# Substitutions in a minibinder against a ClbS/DfsB family protein

The target is a ClbS/DfsB family four-helix bundle protein from Chloroflexota, or possibly one domain of it.

Target sequence: MDKQLTTAQLLEVMHTARSNWEALLREAGEARLTEPGVEGDWSLKDIIAHITYFETWATNCLMAIRRGEPLPLPEYKGLSIDEENALIYERQRSLPLADVLRDSQISFQRSIESVQGLHDDDLYDVKFTRATGVAWSVHDLLDGDTYEHYQEHSVSVRAWLDRVAAH

Starting binder: EEETEEEITRRRRRYKRMVKRILFRVLFIAYRMANGDYDVEDEIEELMEEIRDLLEEVDDPEFRRELRALLRFLKSLRRRLRRQ

The predicted pose of the binder on its target:
């Protein structure tokens, strides 16, 4: 669906998606956040860290656009995308649960702050990408790595929760 | 075997994320060149190779069109670089 959102509507979608996500995490309970097998070998902790990484990057991109600054590069210059993904995944796996949860909260708050104060017209501005022949809007930079990312993983998490409750 | 709407949506989100990463690296190379930093040829070649690899994997026409556009843009940057 290509319906355009106002900034206020986008903030509501982001809050709703996060609230629904947090409800799933509360249903699982903290003791179960490290259990593997939610998505392939991944635990909820791994999924949370995965979402946080991309949400943080999306937020940093939006802040750079708003400031007229160069877009942030992935940390691992000189690696292929596949190599970079593997390194990020390995780093995220080693984080303590407490750090993952704290960073998730900080990242969500920052994502909300990055959208606050945007004019409705700014959300669908494509000027920053147009020269490349790829006309992505500000909303295109955000959706998949913010609210849609929570929605995406909620499917697997819901299925897992239903399976563990049946036993 | 027919894909569900959820599976289609998940795959498109993955492709979009992959294209986003390439797009941002392309934009940063252009930014460096605009600011007089021309030490970027190896990065251009590496990124072009990565786009070609993705075109073998990505089957969505919209994302393929975007990847080809980024490839064309990188070729134009490489031409400008070689004239320096």

All structures and effects here are computed predictions, plausible but never measured.

## Step 1: K16R

Following K16R, predicted binding is essentially unaltered. Lysine or arginine at this helix 1 position lies against target W136 and forms salt bridges with D140 and D143, so the positive charge seems to matter more than the group carrying it. The starting design remains the reference, the best binder so far.

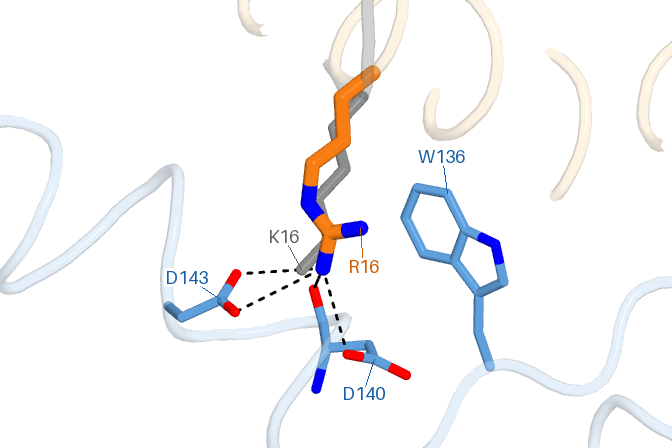
Binder K16R with target W136, D140 and D143, showing the old side chain in gray, the new in orange and the target's residues in blue. Here and below, any dashes link polar atoms that lie close in one sampled model; the description keeps to bonds found in a majority of the models.

## Step 2: E66Q

Introduced into helix 3, E66Q conserves the modelled affinity. Glutamine loses some packing against target W136 but still hydrogen-bonds to it and touches V134, suggesting that the negative charge is dispensable. E66 stays.

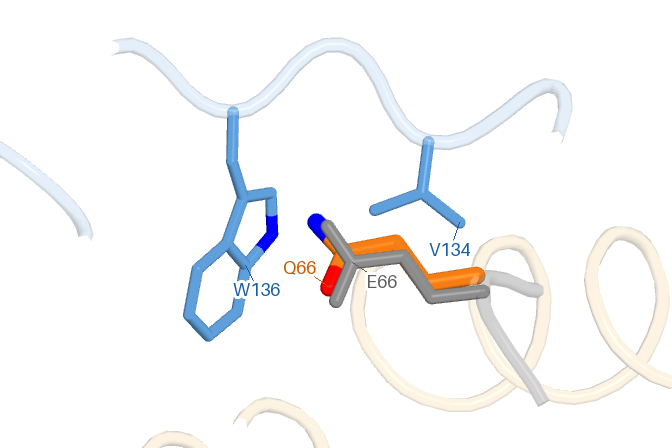
E66Q beside target V134 and W136.

## Step 3: L23M+F24L+F73L

Introducing L23M+F24L+F73L decreases the predicted affinity. In helix 1, M23 adds a contact with target V134, but L24 only grazes C61 where phenylalanine nestled against W57, C61 and L141. In helix 3, L73 keeps target T132 and loses A131. Reduced hydrophobic packing is a plausible cause, though no single substitution can be blamed. All three are dropped.

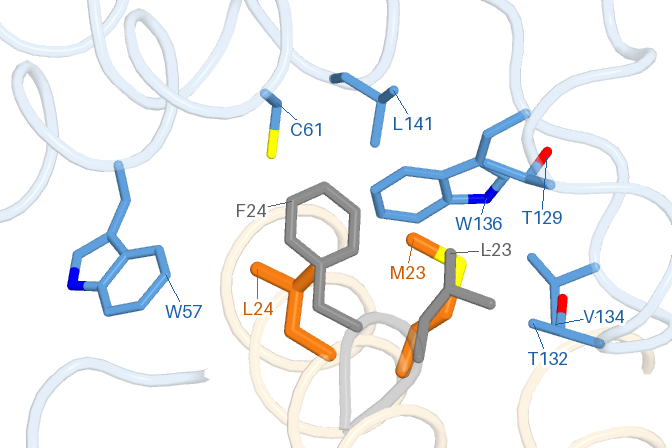
L23M and F24L among target W57, C61, T129, T132, V134, W136 and L141.

## Step 4: E66D

With E66D, the binder is expected to hold the target more firmly. Aspartate keeps the V134 contact and the hydrogen bond to target W136, and binder F63 now packs against that tryptophan. Since glutamine brought no gain, the shorter side chain may be what helps, making the same bond with less flexibility to lose. This becomes the reference.

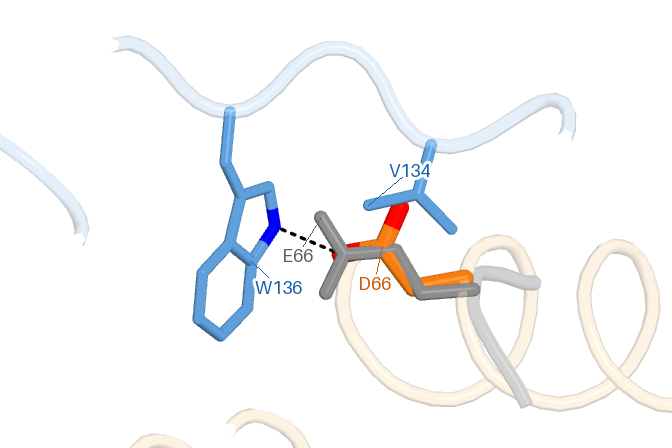
E66D next to target V134 and W136.

## Step 5: A69L

Built from the new reference, the A69L variant is predicted to be neither stronger nor weaker. Leucine extends this helix 3 contact from target G133 to V134, but covering more of that loop brings no clear benefit. A69 stays.

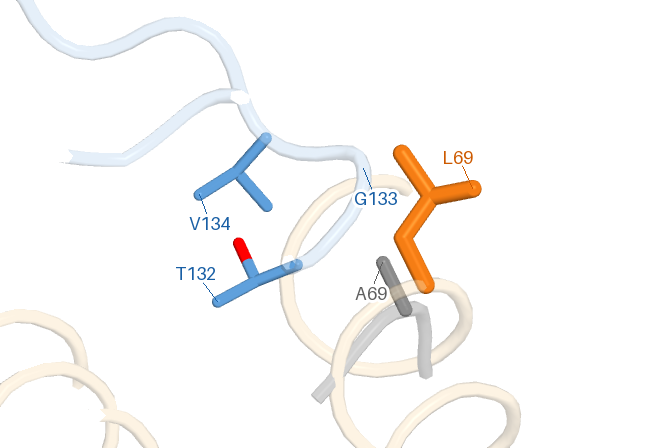
A69L near target T132, G133 and V134.

## Step 6: Y31F

Following Y31F, computed binding is about the same. Either ring rests on target P70 from helix 1, so the tyrosine hydroxyl appears to contribute little. The reference keeps Y31.

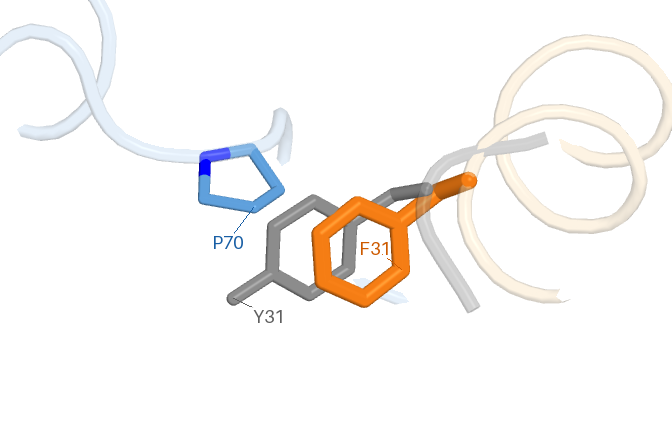
Y31F alongside target P70.

## Step 7: K16N

Placed in the reference, K16N severely compromises the predicted affinity. Short, neutral asparagine loses the salt bridges to target D140 and D143 and the hydrogen bond to the D140 backbone, and it scarcely reaches W136. Given that arginine was tolerated, this site seems to need a long, positive side chain. K16 stays.

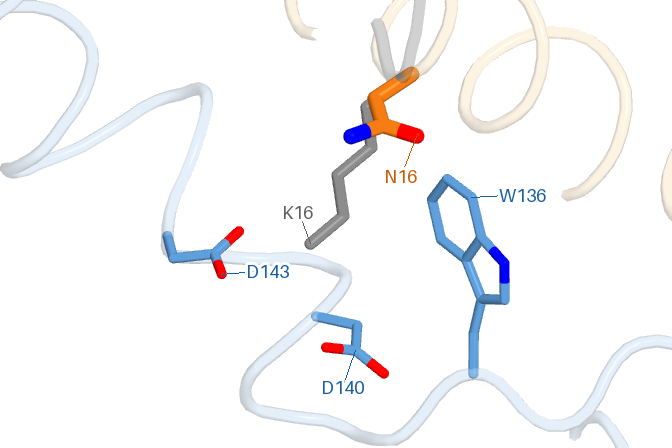
K16N with target W136, D140 and D143.

## Step 8: E6R+L27M+F73M

Introducing E6R+L27M+F73M lowers the modelled affinity. In helix 1, R6 settles against target V155, which glutamate only brushed, and M27 trades T129 for L71 and F128 while keeping T132. M73 loses target A131, as leucine did in step 3. That hints at a preference for phenylalanine at 73, but neither step isolates it. The set is discarded.

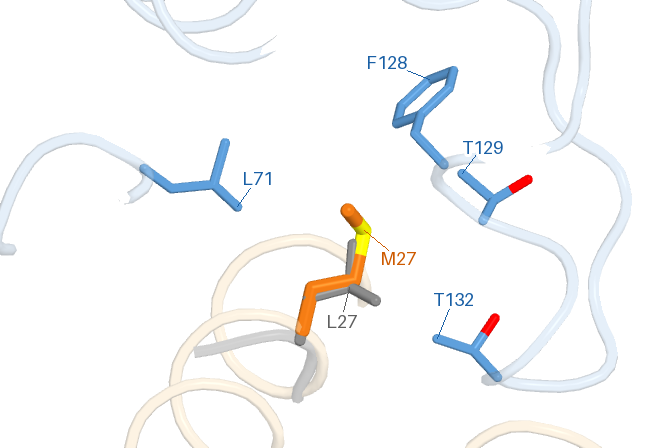
L27M among target L71, F128, T129 and T132.

## Step 9: V19A

With V19A in helix 1, the binder is predicted to grip less firmly. Alanine still touches target W136, but a lone methyl group presumably covers less of the indole ring than valine does. V19 stays.

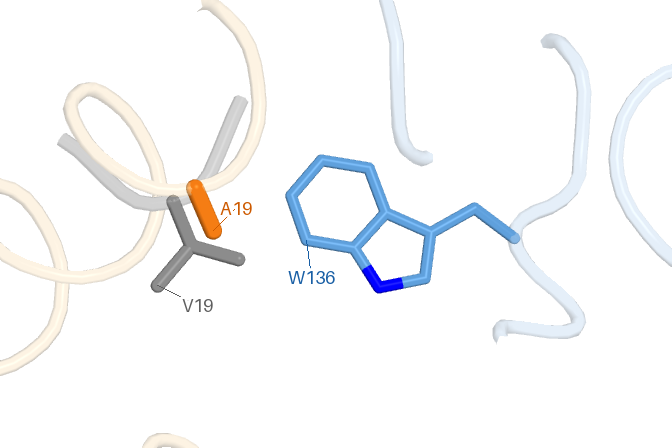
V19A against target W136.

## Step 10: R21K

The R21K variant comes out as a weaker binder than the reference in the model. Lysine at this helix 1 position keeps target W57 and gains a salt bridge with E84, but gives up the I81 packing and a hydrogen bond to N85. Charge alone seems insufficient, and arginine's broad, flat guanidinium may fit better. R21 stays.

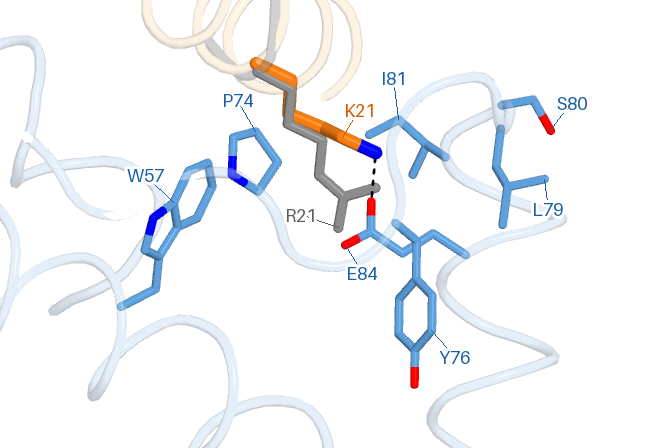
R21K amid target W57, P74, Y76, L79, S80, I81 and E84.

## Step 11: F24I

Following F24I, predicted binding is enhanced. Isoleucine keeps target W57 and L71, lets go of C61 and L141, and picks up target L73. Its compact, branched shape may suit this hydrophobic patch better than a ring. Leucine made little contact here in step 3, albeit alongside other substitutions. Binder F63 also leaves W136, so that contact looks dispensable. F24I joins E66D in the reference.

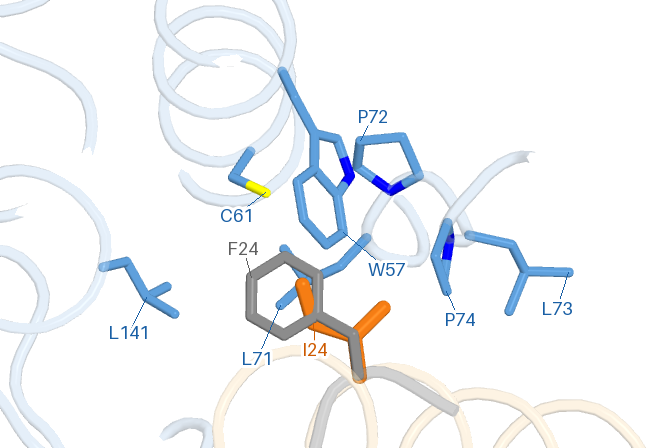
F24I surrounded by target W57, C61, L71, P72, L73, P74 and L141.

## Step 12: Y31W

Introduced into this reference, Y31W leaves the expected affinity much as it was. The larger ring still finds only target P70, which seems content with any of the aromatics tried. Y31 stays.

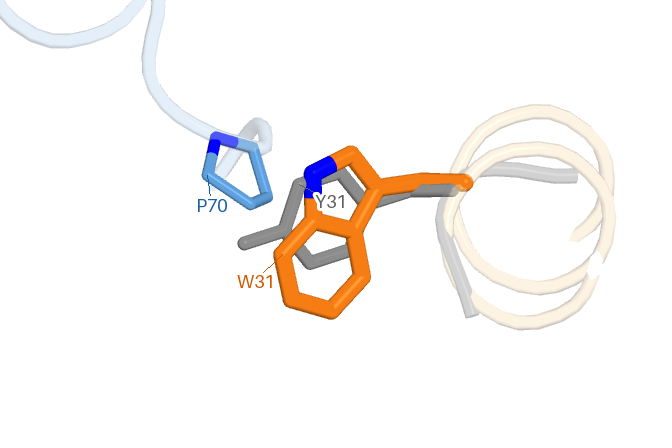
Y31W beside target P70.

## Step 13: K16R+R21F+A69E

Introducing K16R+R21F+A69E reduces the computed affinity. R16 keeps its salt bridges, and E69 touches target G133 as alanine did. F21 packs widely, against target F54, W57, P74, I81 and E84, but cannot replace arginine's salt bridge to E84 or its hydrogen bonds to the Y76 and L79 backbone. With K16R neutral earlier, R21F is the natural suspect, although A69E could contribute. None is kept.

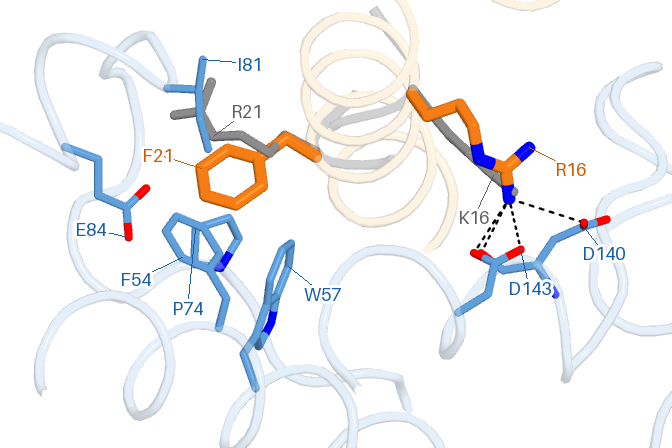
R21F and K16R with target F54, W57, P74, I81, E84, D140 and D143.

## Step 14: L23V

With L23V, the binder is predicted to hold on about as firmly. Valine retains target W136 but loses T129 and V134. Meanwhile binder V26 meets target T132 and binder F63 returns to W136, which may compensate. L23 stays.

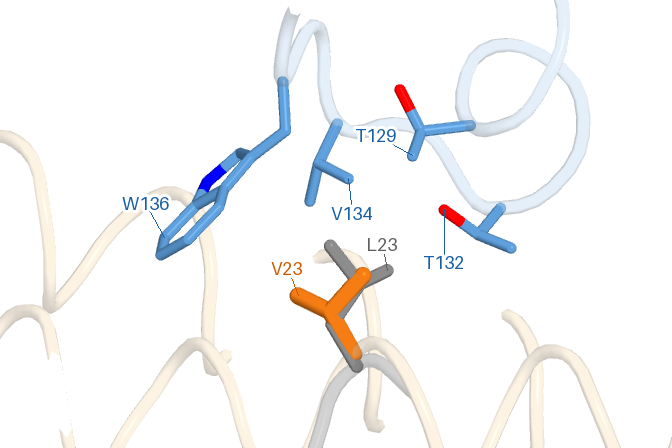
L23V near target T129, T132, V134 and W136.

## Step 15: E43D

The E43D variant roughly matches the reference in modelled affinity. Both acids form a salt bridge from helix 2 to target K77, whose flexible side chain can probably accommodate either length. E43 stays.

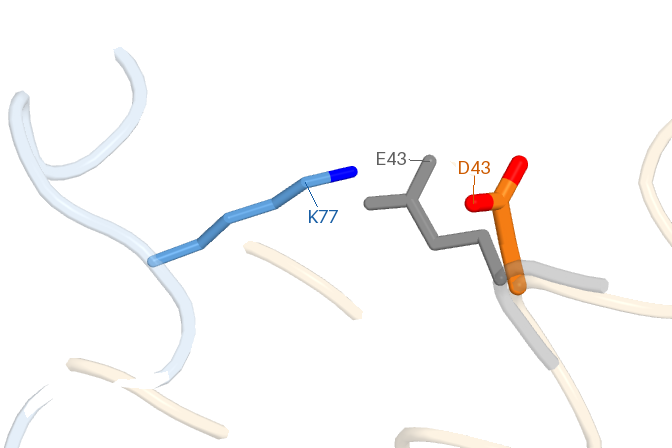
E43D with target K77.

## Step 16: R25E+L47A+A69I

Following R25E+L47A+A69I, predicted binding is enhanced. E25, in helix 1, loses target P74 but stays against K77, replacing a like charge with an opposite one, though no salt bridge appears. Position 47, in helix 2, has no lasting target contact before or after. I69 adds target V134, as leucine did without benefit in step 5. Relief of charge repulsion is a reasonable guess, but the credit cannot be divided. All three enter the reference.

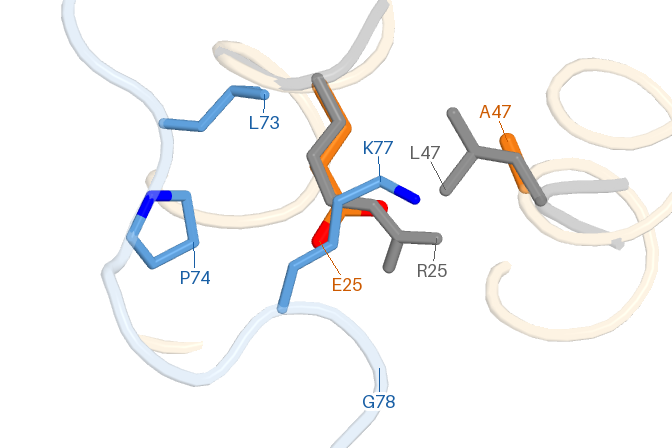
R25E and L47A with target L73, P74, K77 and G78.

## Step 17: L23K

Introduced into the updated reference, L23K sharply compromises the predicted affinity. Lysine keeps target W136 but loses T129. Valine lost T129 harmlessly, so the likelier problem is a charge in a largely nonpolar spot. The disturbance also spreads: binder K16 no longer packs against W136 and D140, and takes over the salt bridge to target E148 from binder R13. L23 stays.

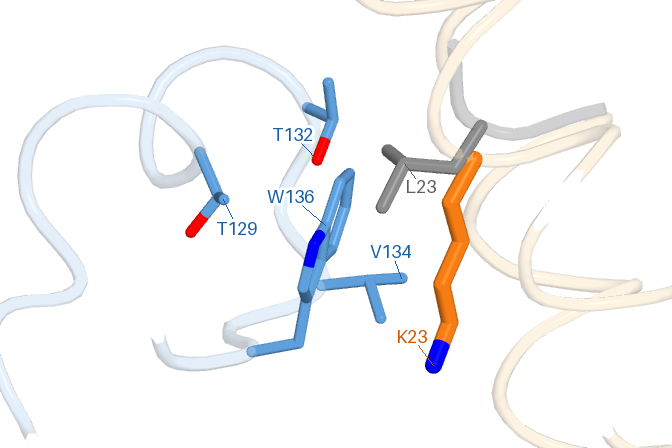
L23K among target T129, T132, V134 and W136.

## What this target wants

The best design is the step 16 reference, F24I+R25E+L47A+E66D+A69I, which is predicted to bind far better than the start.

Final binder: EEETEEEITRRRRRYKRMVKRILIEVLFIAYRMANGDYDVEDEIEEAMEEIRDLLEEVDDPEFRRDLRILLRFLKSLRRRLRRQ

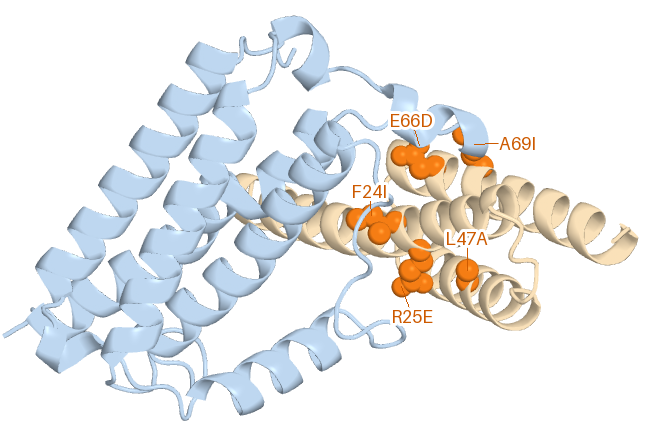
The final complex, with the target in pale blue, the binder in pale orange and side chains that differ from the start as orange spheres.

The predictions favor a helix 1 that offers long, positive side chains to the target's acids. Binder position 16 takes lysine or arginine for D140 and D143, while 21 prefers arginine for its mix of packing and polar contacts around W57 and E84. Binder R13, R17 and K20 pair with target E148, E152 and D145, though none was varied.

Among these charges, the model favors hydrophobic residues: valine at binder 19 and leucine or valine at 23 against target W136, and isoleucine at 24 against W57, L71 and L73. Any of the aromatics tried serves at 31, over target P70. On helix 3, aspartate is preferred at 66 for the hydrogen bond to W136, and F73 is worth keeping against target A131 and T132. An acid at 25 and isoleucine at 69 are supported only in combination with L47A.

The predictions argue most strongly against a short, neutral residue at binder 16 or a lysine at 23, and also against shrinking V19 or replacing R21.